The binder covers a mostly helical surface of a putative NAD(P)H nitroreductase from a Flavobacteriales bacterium, where nonpolar side chains lie among charged ones. The binder is a nanobody, numbered sequentially along its chain. Every structure and binding effect here is a prediction model's presumably reasonable guess, not a measurement.

Target sequence: MRLKQVESIQWIASRRSVFPKEFEEGTVSKIEIEQLLEAAKWAPTHKSTEPWRFTVIVDPTQKELLINRQVAALFLSKGESEMVKAKADKFRFIGGKSSAVIAIVMKRDIQERLPVNEELWAVACAVQNIHLHSASMNIGGYWSTGAMTNDDSIREFLNLSEDDIHMGWFYLGRYSKTKTLAKPRMIQEDYVNWM

Starting nanobody: QVQLVESGGGLVQPGGSLRLSCAASGFTFSIFSMGWYRQAPGKQRELVARFFPVDTTIYADSVKGRFTISGDNAKNTVYLQMNSLKPEDTAVYYCNAYSWPGRAAPYLTDYWGQGTQVTVSS

Structure prediction before any mutation:
Amino acid sequence: MRLKQVESIQWIASRRSVFPKEFEEGTVSKIEIEQLLEAAKWAPTHKSTEPWRFTVIVDPTQKELLINRQVAALFLSKGESEMVKAKADKFRFIGGKSSAVIAIVMKRDIQERLPVNEELWAVACAVQNIHLHSASMNIGGYWSTGAMTNDDSIREFLNLSEDDIHMGWFYLGRYSKTKTLAKPRMIQEDYVNWM
Amino acid sequence: QVQLVESGGGLVQPGGSLRLSCAASGFTFSIFSMGWYRQAPGKQRELVARFFPVDTTIYADSVKGRFTISGDNAKNTVYLQMNSLKPEDTAVYYCNAYSWPGRAAPYLTDYWGQGTQVTVSS
């Protein structure tokens, strides 16, 4: 089906972050996740390096192992203060509320044919495509760079190569569309300069 | 009611070994992590070792290479093997557990045992 120009802009405008506190009971199916990830591969990619890599965690036992590793890494890194314990509560809440957790990785081109930033930009475009498609499928999505993203034990858990960059977590969940008004965006005169 | 029970303490000569055990009972919710703390007279309680279910352990620098923590989360039991004991290891050793005790209590909660005395003396 071909989107009309007006419908395409409305679709893009409808995408928002759906935070885990808004997630409801129910699962995002493997088929639905496959459909979301199909959208990622159509991102632009200079020299066709296609640097996006995704690890999808849906099994409850594997999610619990990930959460436990994130919390252990937190305690190892930051000690046992009340503030750290509160952060552990947040890791457990976010992971536990999510139907799926997707690790987002930039696989560095082994020949380094491009500057690192161009591969990061390509992955960001791929994630935006996932997010846009999630809006069309009524699936909540949230991209986070927290939960010990850069910790060595997390990189080991994901089996990352030295030059790979972990770009955070995309959390998925069911949600009910509510009367959440989108915040206003800048008018074009604020971000467009015609020369 | 929830309870942590330590055992295995006692008197030992320098260079000797002891094995501490801690069994958790009465928990109606899963235990996230278990560990050992110690408190010598006139000193603050300090972490000795902590076991996480994901192949992660934490040791105080003063015990690395001499002490080994191990556990069986399915049985809610943690052990501390203490080798090459020194007089400085003399303390009351406390078992600790971290848990989120159910949906109504969203906060990580500490649970403590009553302690077991370890004395390293000639």
């Amino acid at each position: 089906m071909r989107l009309k120009q007006v419908e395409s802009i409305q679709w893009i405008a409808s995408r928002r972050s759906v935070f885990p506190k808004e997630f409801e009971e129910g699962t995002v199916s493997k088929i639905e996740i496959e459909q979301l990830l199909e959208a990622a591969k159509w991102a632009p990619t200079h020299k066709s390096t296609e640097p996006w890599r995704f690890t999808v965690i849906v099994d409850p036992t594997q999610k619990e192992l990930l959460i436990n590793r994130q919390v252990a890494a937190l305690f190892l890194s930051k000690g046992e203060s009340e503030m750290v314990k509160a952060k552990a509560d947040k890791f457990r809440f976010i992971g536990g509320k999510s139907s799926a957790v997707i690790a987002i990785v930039m696989k560095r081109d082994i020949q380094e044919r491009l500057p690192v930033n161009e591969e990061l930009w390509a992955v960001a475009c791929a994630v935006q495509n996932i997010h846009l498609h999630s809006a069309s499928m009524n699936i909540g999505g949230y991209w986070s760079t927290g939960a010990m993203t850069n910790d060595d034990s997390i990189r080991e858990f994901l089996n990352l190569s030295e030059d790979d960059i972990h770009m955070g977590w995309f959390y998925l969940g069911r949600y009910s569309k509510t009367k959440t008004l989108a915040k206003p965006r800048m008018i074009q005169e604020d971000y467009v300069n015609w020369m | 009611q929830v309870q942590l029970v330590e055992s295995g303490g006692g008197l030992v000569q320098p260079g000797g070994s002891l094995r501490l055990s801690c069994a958790a009972s009465g928990f109606t919710f899963s235990i996230f992590s278990m560990g050992w703390y110690r408190q010598a007279p006139g000193k603050q309680r300090e972490l000795v070792a902590r076991f996480f279910p994901v192949d992660t352990t934490i040791y105080a620098d003063s015990v690395k290479g001499r002490f080994t923590i191990s556990g069986d989360n399915a049985k809610n039991t943690v052990y501390l093997q203490m080798n090459s004991l020194k007089p400085e290891d003399t303390a009351v050793y406390y078992c600790n557990a971290y848990s989120w005790p159910g949906r109504a209590a969203p906060y990580l909660t500490d649970y403590w045992g009553q302690g077991t005395q370890v004395t390293v003396s000639s």

At the start, the nanobody's CDR1 and CDR2 loops rest on the target's Leu65 to Leu76 stretch, and CDR3 reaches target Phe75, Lys85, Asp89 and Arg92. Nanobody Tyr37, Arg50 and Tyr98 converge on Glu80 in a target loop. Substituted residues always belong to the nanobody, and the partners they contact belong to the target.

Candidate 1 is Thr56→Leu + Pro106→Val. Thr56 in CDR2 rests on target Ala72, while Pro106 in CDR3 grazes Asp89. The pair likely favors complex formation and becomes the current lead. Leu56 extends to Ser153, Val106 meets Phe93, and nanobody Trp100 picks up Val71. Added nonpolar contact may explain the gain, though neither substitution is tested alone.

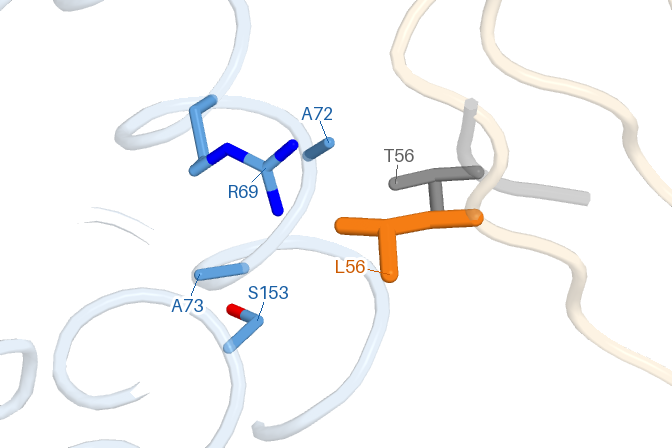
Thr56→Leu near target Arg69, Ala72, Ala73 and Ser153, with the old side chain gray, the new one orange and target residues blue. These views use one predicted model apiece and draw its polar contacts as dashes; the text follows the consensus of the predictions, so the two can differ.

Candidate 2 is Val54→Ile + Val106→Ile. Val54 in CDR2 touches target Arg69, and Val106 touches Phe93. Versus the current lead, it is predicted to bind far worse and is dropped. No reliable pose emerges. Each substitution adds just one carbon, so one site may have little spare room.

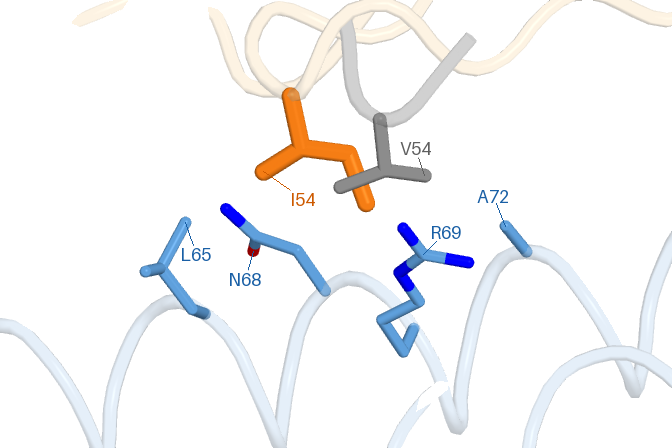
Val54→Ile beside target Leu65, Asn68, Arg69 and Ala72.

Candidate 3 is Ile58→Glu + Tyr107→Lys. Ile58 in CDR2 lies against target Phe75 and Leu76, while Tyr107 in CDR3 brushes Asp89. The way I see it, this is a predicted gain for binding, and it becomes the current lead. Glu58 keeps only Leu76, and Lys107 remains marginal. Elsewhere, nanobody Ser30 gains a hydrogen bond to Glu64 and Phe52 reaches Leu76, while Asp110 loses its salt bridge to Lys85. The substituted residues' own contacts do not explain the gain.

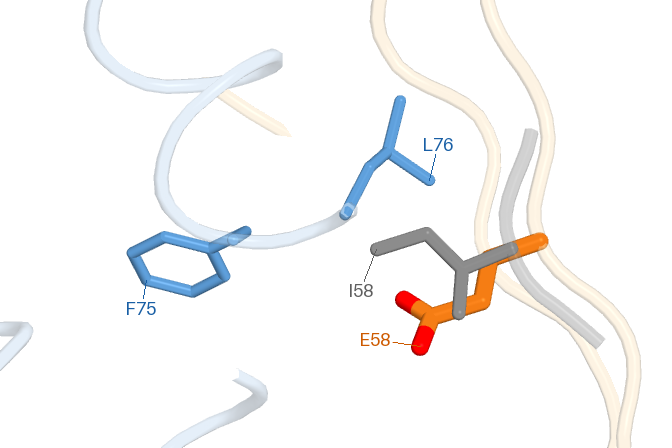
Ile58→Glu beside target Phe75 and Leu76.

Candidate 4 is Phe32→Leu + Thr57→Trp + Asp110→Glu. Phe32 in CDR1 covers target Asn68, Val71, Ala72 and Phe75. Thr57 in CDR2 skims Leu76, and Asp110 in CDR3 has no stable partner. The combination likely disfavors complex formation strongly and is discarded. Its placement is uncertain. The bulky tryptophan is one suspect, but the three effects cannot be separated.

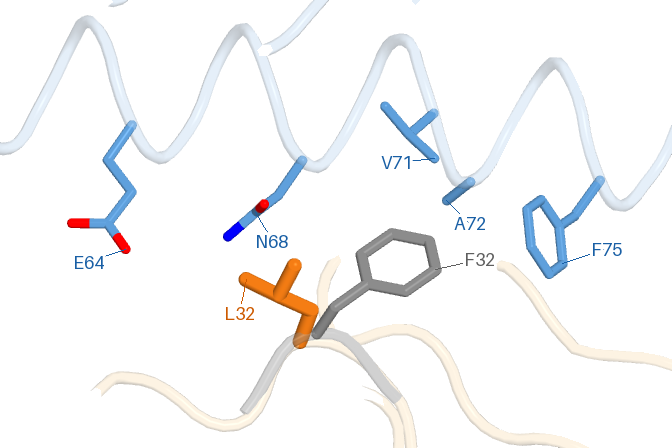
Phe32→Leu, overlaid on the earlier pose, with target Glu64, Asn68, Val71, Ala72 and Phe75.

Candidate 5 is Ser30→Ile + Leu56→Phe. Ser30 in CDR1 hydrogen-bonds to target Glu64, and Leu56 now leans on Leu76. Versus the current lead, which stays, it is expected to bind much worse. Phe56 touches Ala72, Leu76 and Ser153, while Ile30 merely rests against Glu64. Replacing a hydroxyl with hydrocarbon beside a carboxylate may cost more than the wider packing returns.

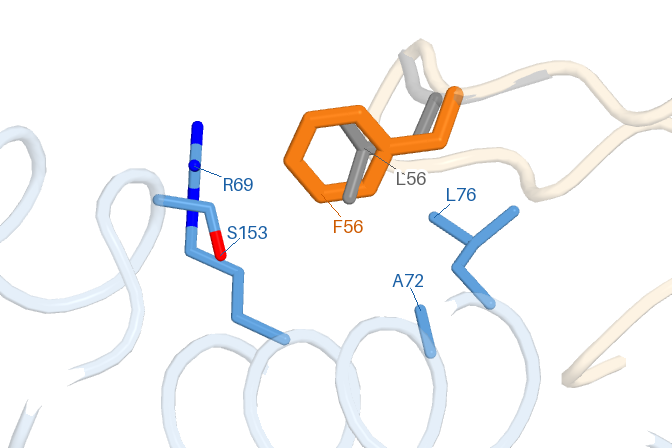
Leu56→Phe among target Arg69, Ala72, Leu76 and Ser153.

Candidate 6 is Arg50→Asn + Leu56→Thr. Arg50 in CDR2 lies on target Phe75 and forms a salt bridge with Glu80, while Leu56 contacts Leu76. I read this as a large predicted loss for binding, and it is set aside. No dependable pose results. Asparagine lacks arginine's charge and reach, and threonine offers less nonpolar surface than leucine, so both may contribute.

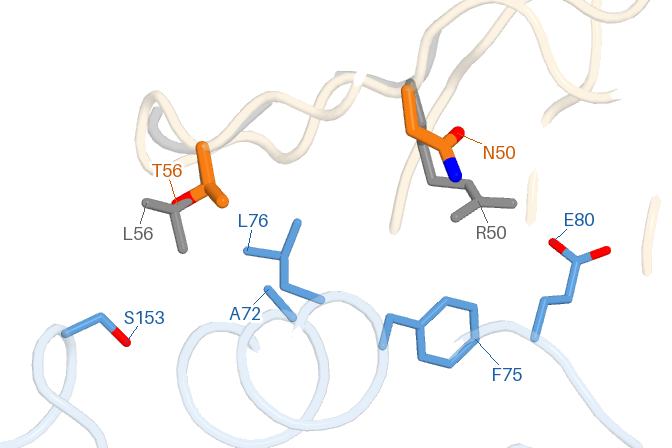
Arg50→Asn + Leu56→Thr, overlaid on the earlier pose, with target Ala72, Phe75, Leu76, Glu80 and Ser153.

Candidate 7 is Arg50→Asn + Tyr98→Asn. Arg50 pairs with target Glu80, while Tyr98 in CDR3 lies against Phe75 and Lys85 and hydrogen-bonds to Glu80 and Lys85. The pair likely disfavors complex formation heavily, so the current lead stands. The model cannot place it with confidence, plausibly because two of Glu80's partners are shortened at once.

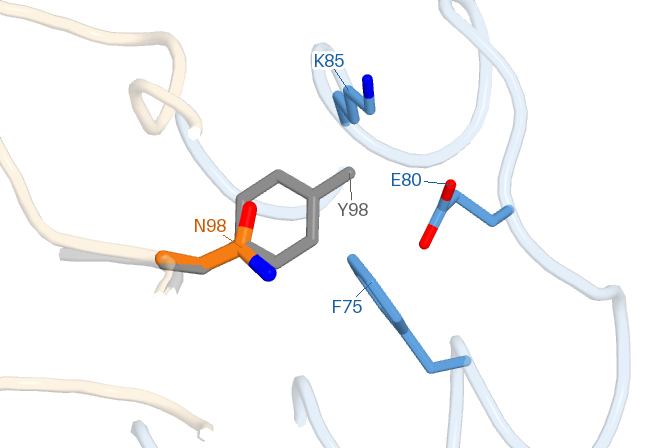
Tyr98→Asn, overlaid on the earlier pose, with target Phe75, Glu80 and Lys85.

Candidate 8 is Ser30→Ile + Val106→Asn. Ser30 bonds to target Glu64, and Val106 at this stage only grazes Asp89. Versus the current lead, it is predicted to bind far worse and is not kept. The pose is unresolved. A second setback involving Ile30 suggests that the serine hydroxyl matters, although Asn106 may share the blame.

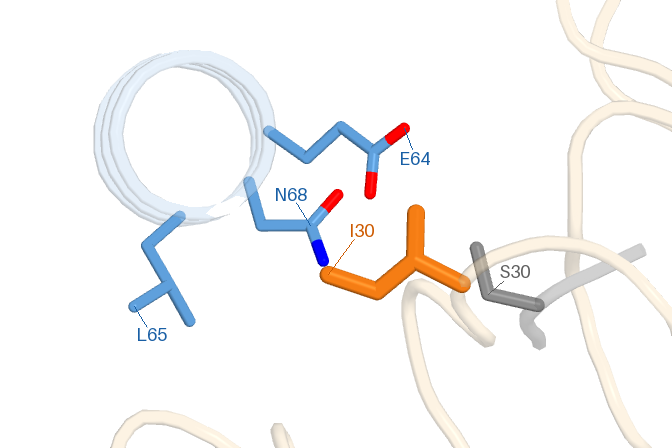
Ser30→Ile beside target Glu64, Leu65 and Asn68.

Candidate 9 is Phe32→Leu + Gly102→Ser + Thr109→Glu. Phe32 spans target Asn68, Val71, Ala72 and Phe75. In CDR3, the Gly102 backbone hydrogen-bonds to Arg92, and Thr109 has no lasting contact. To my eye this is a predicted gain for binding, and it becomes the current lead. Leu32 and Ser102 preserve the old contacts, and Glu109 stays free. Nanobody Phe29 now meets Glu64, Ser30 bonds to Asn68 and the Arg103 backbone bonds to Arg92, while Trp100 loses Ala88 and Asp89. The loops may be settling more favorably. Leu32 is evidently tolerated here, which shifts suspicion in candidate 4 toward Trp57 or Glu110.

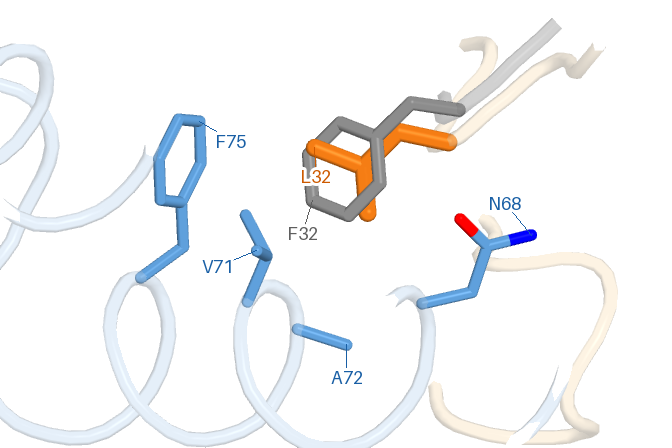
Phe32→Leu against target Asn68, Val71, Ala72 and Phe75.

Candidate 10 is Leu32→Phe + Val106→Pro + Lys107→Glu. Leu32 covers the target patch around Val71, Val106 touches Asp89 and Phe93, and Lys107 skims Asp89. The set likely disfavors complex formation sharply and is dropped. No convincing pose appears. Proline may give up the Phe93 contact, and Glu107 could be repelled by Asp89.

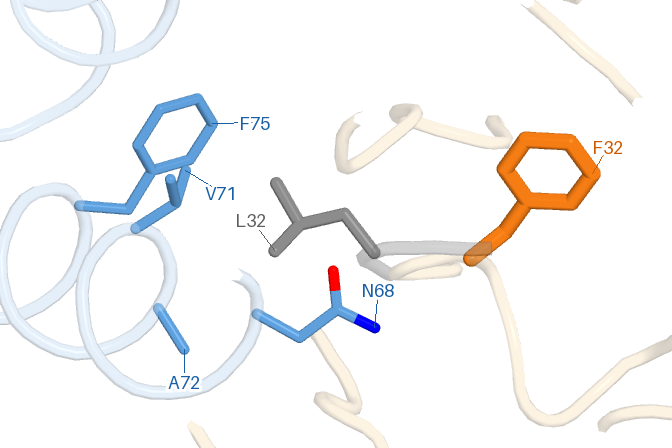
Leu32→Phe, overlaid on the earlier pose, with target Asn68, Val71, Ala72 and Phe75.

Candidate 11 is Arg50→Phe + Leu56→Val. Arg50 supplies the salt bridge to target Glu80, and Leu56 touches Leu76 and Ser153. Versus the current lead, it is expected to bind much worse and goes no further. Its docking is uncertain. Phenylalanine, like asparagine, cannot balance Glu80's charge, and valine may be too short at 56.

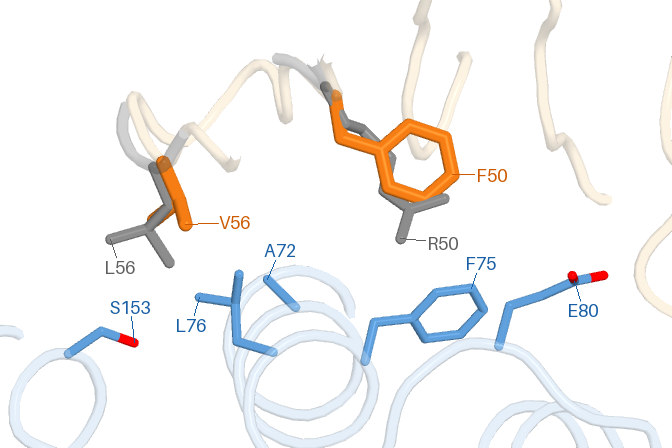
Arg50→Phe + Leu56→Val with target Ala72, Phe75, Leu76, Glu80 and Ser153.

Candidate 12 is Phe52→Tyr + Val54→Ile + Leu108→Tyr. Phe52 in CDR2 contacts target Ala72, Phe75 and Leu76, and Val54 contacts Asn68 and Arg69. Leu108 in CDR3 rests on Phe75 and bonds to Asp89 through its backbone. I take this as a large predicted loss for binding, so the current lead stays. Ile54 keeps its partners, but both tyrosines lose Phe75, with Tyr108 lying instead on Val71, Ala88 and Arg92. Several CDR1 contacts also vanish. Weaker packing around Phe75 is a plausible cause, though Ile54 also appears in the earlier setback of candidate 2.

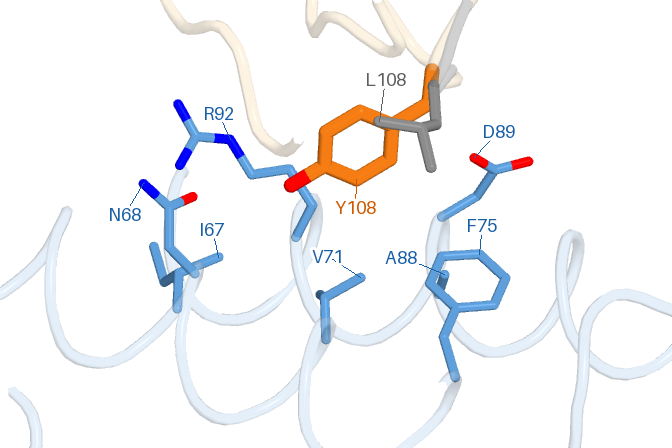
Leu108→Tyr among target Val71, Phe75, Ala88, Asp89 and Arg92.

Candidate 13 is Leu32→Phe + Glu58→Ile + Val106→Pro. Leu32 sits on the target's Val71 patch, Glu58 on Leu76, and Val106 on Asp89 and Phe93. The trio likely disfavors complex formation strongly and is discarded. It has no trustworthy pose. All three restore starting residues, and sharing Phe32 and Pro106 with candidate 10 hints that at least one of those suits the current lead poorly.

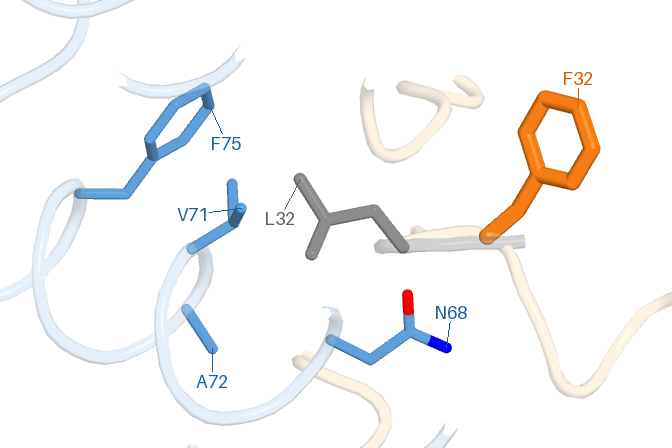
Leu32→Phe, overlaid on the earlier pose, beside target Asn68, Val71, Ala72 and Phe75.

Candidate 14 is Phe29→Leu + Trp100→Ile. Phe29 in CDR1 leans on target Glu64, and Trp100 in CDR3 spans Val71 and Arg92. Versus the current lead, it is predicted to bind far worse and is set aside. No firm pose is found. Both substitutions remove aromatic surface, and isoleucine is probably too small to cover what tryptophan does.

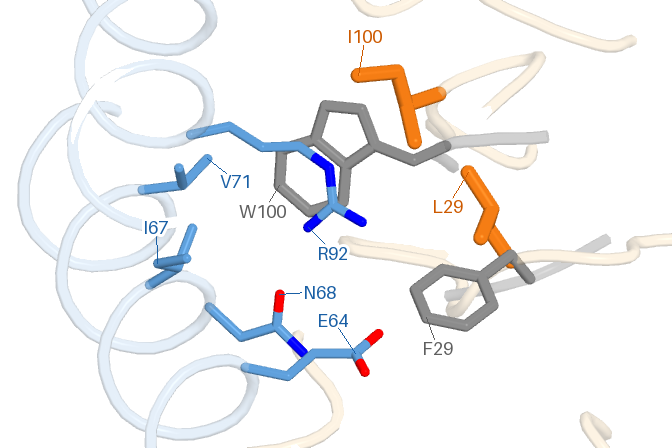
Phe29→Leu + Trp100→Ile with target Glu64, Ile67, Asn68, Val71 and Arg92.

Candidate 15 is Val54→Tyr + Leu56→Trp. Val54 sits against target Asn68 and Arg69, and Leu56 against Leu76 and Ser153. The way I see it, this is a large predicted loss for binding, and it is not kept. The pose is again doubtful. Two large rings may crowd CDR2 against the target helix.

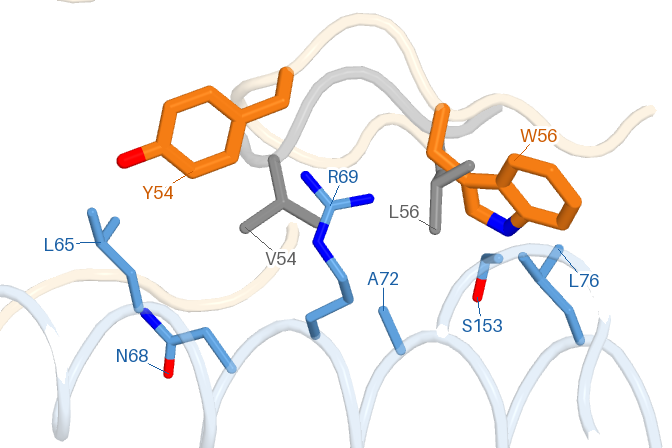
Val54→Tyr + Leu56→Trp, overlaid on the earlier pose, with target Asn68, Arg69, Ala72, Leu76 and Ser153.

The best design is candidate 9, carrying Phe32→Leu + Thr56→Leu + Ile58→Glu + Gly102→Ser + Pro106→Val + Tyr107→Lys + Thr109→Glu. It is predicted to bind far better than the start, with moderate confidence in its interface.

Final nanobody: QVQLVESGGGLVQPGGSLRLSCAASGFTFSILSMGWYRQAPGKQRELVARFFPVDLTEYADSVKGRFTISGDNAKNTVYLQMNSLKPEDTAVYYCNAYSWPSRAAVKLEDYWGQGTQVTVSS

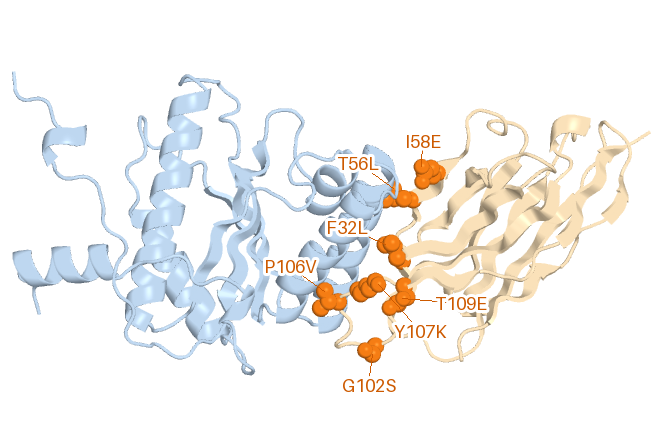
The final complex, with the target pale blue, the nanobody pale orange and side chains that differ from the start as orange spheres.

The predictions favor a nonpolar core over target Val71, Ala72, Phe75 and Leu76, supplied by nanobody Leu32, Phe52, Leu56, Trp100 and Leu108, with compact Val54 beside it and Val106 on target Phe93. Around that core they favor specific polar partners: positive Arg50 and the hydroxyls of Tyr37 and Tyr98 for target Glu80, small Ser30 for target Glu64 and Asn68, and CDR3 backbone bonds to target Asp89 and Arg92. Because substitutions always come in groups, the cautions for individual positions are inferences. The predictions argue against removing the charge at nanobody position 50 or the hydroxyl at 30, enlarging 54, moving away from leucine at 56 or valine at 106, shrinking the aromatics at 98 and 100, and giving up contact with target Phe75 at 52 and 108.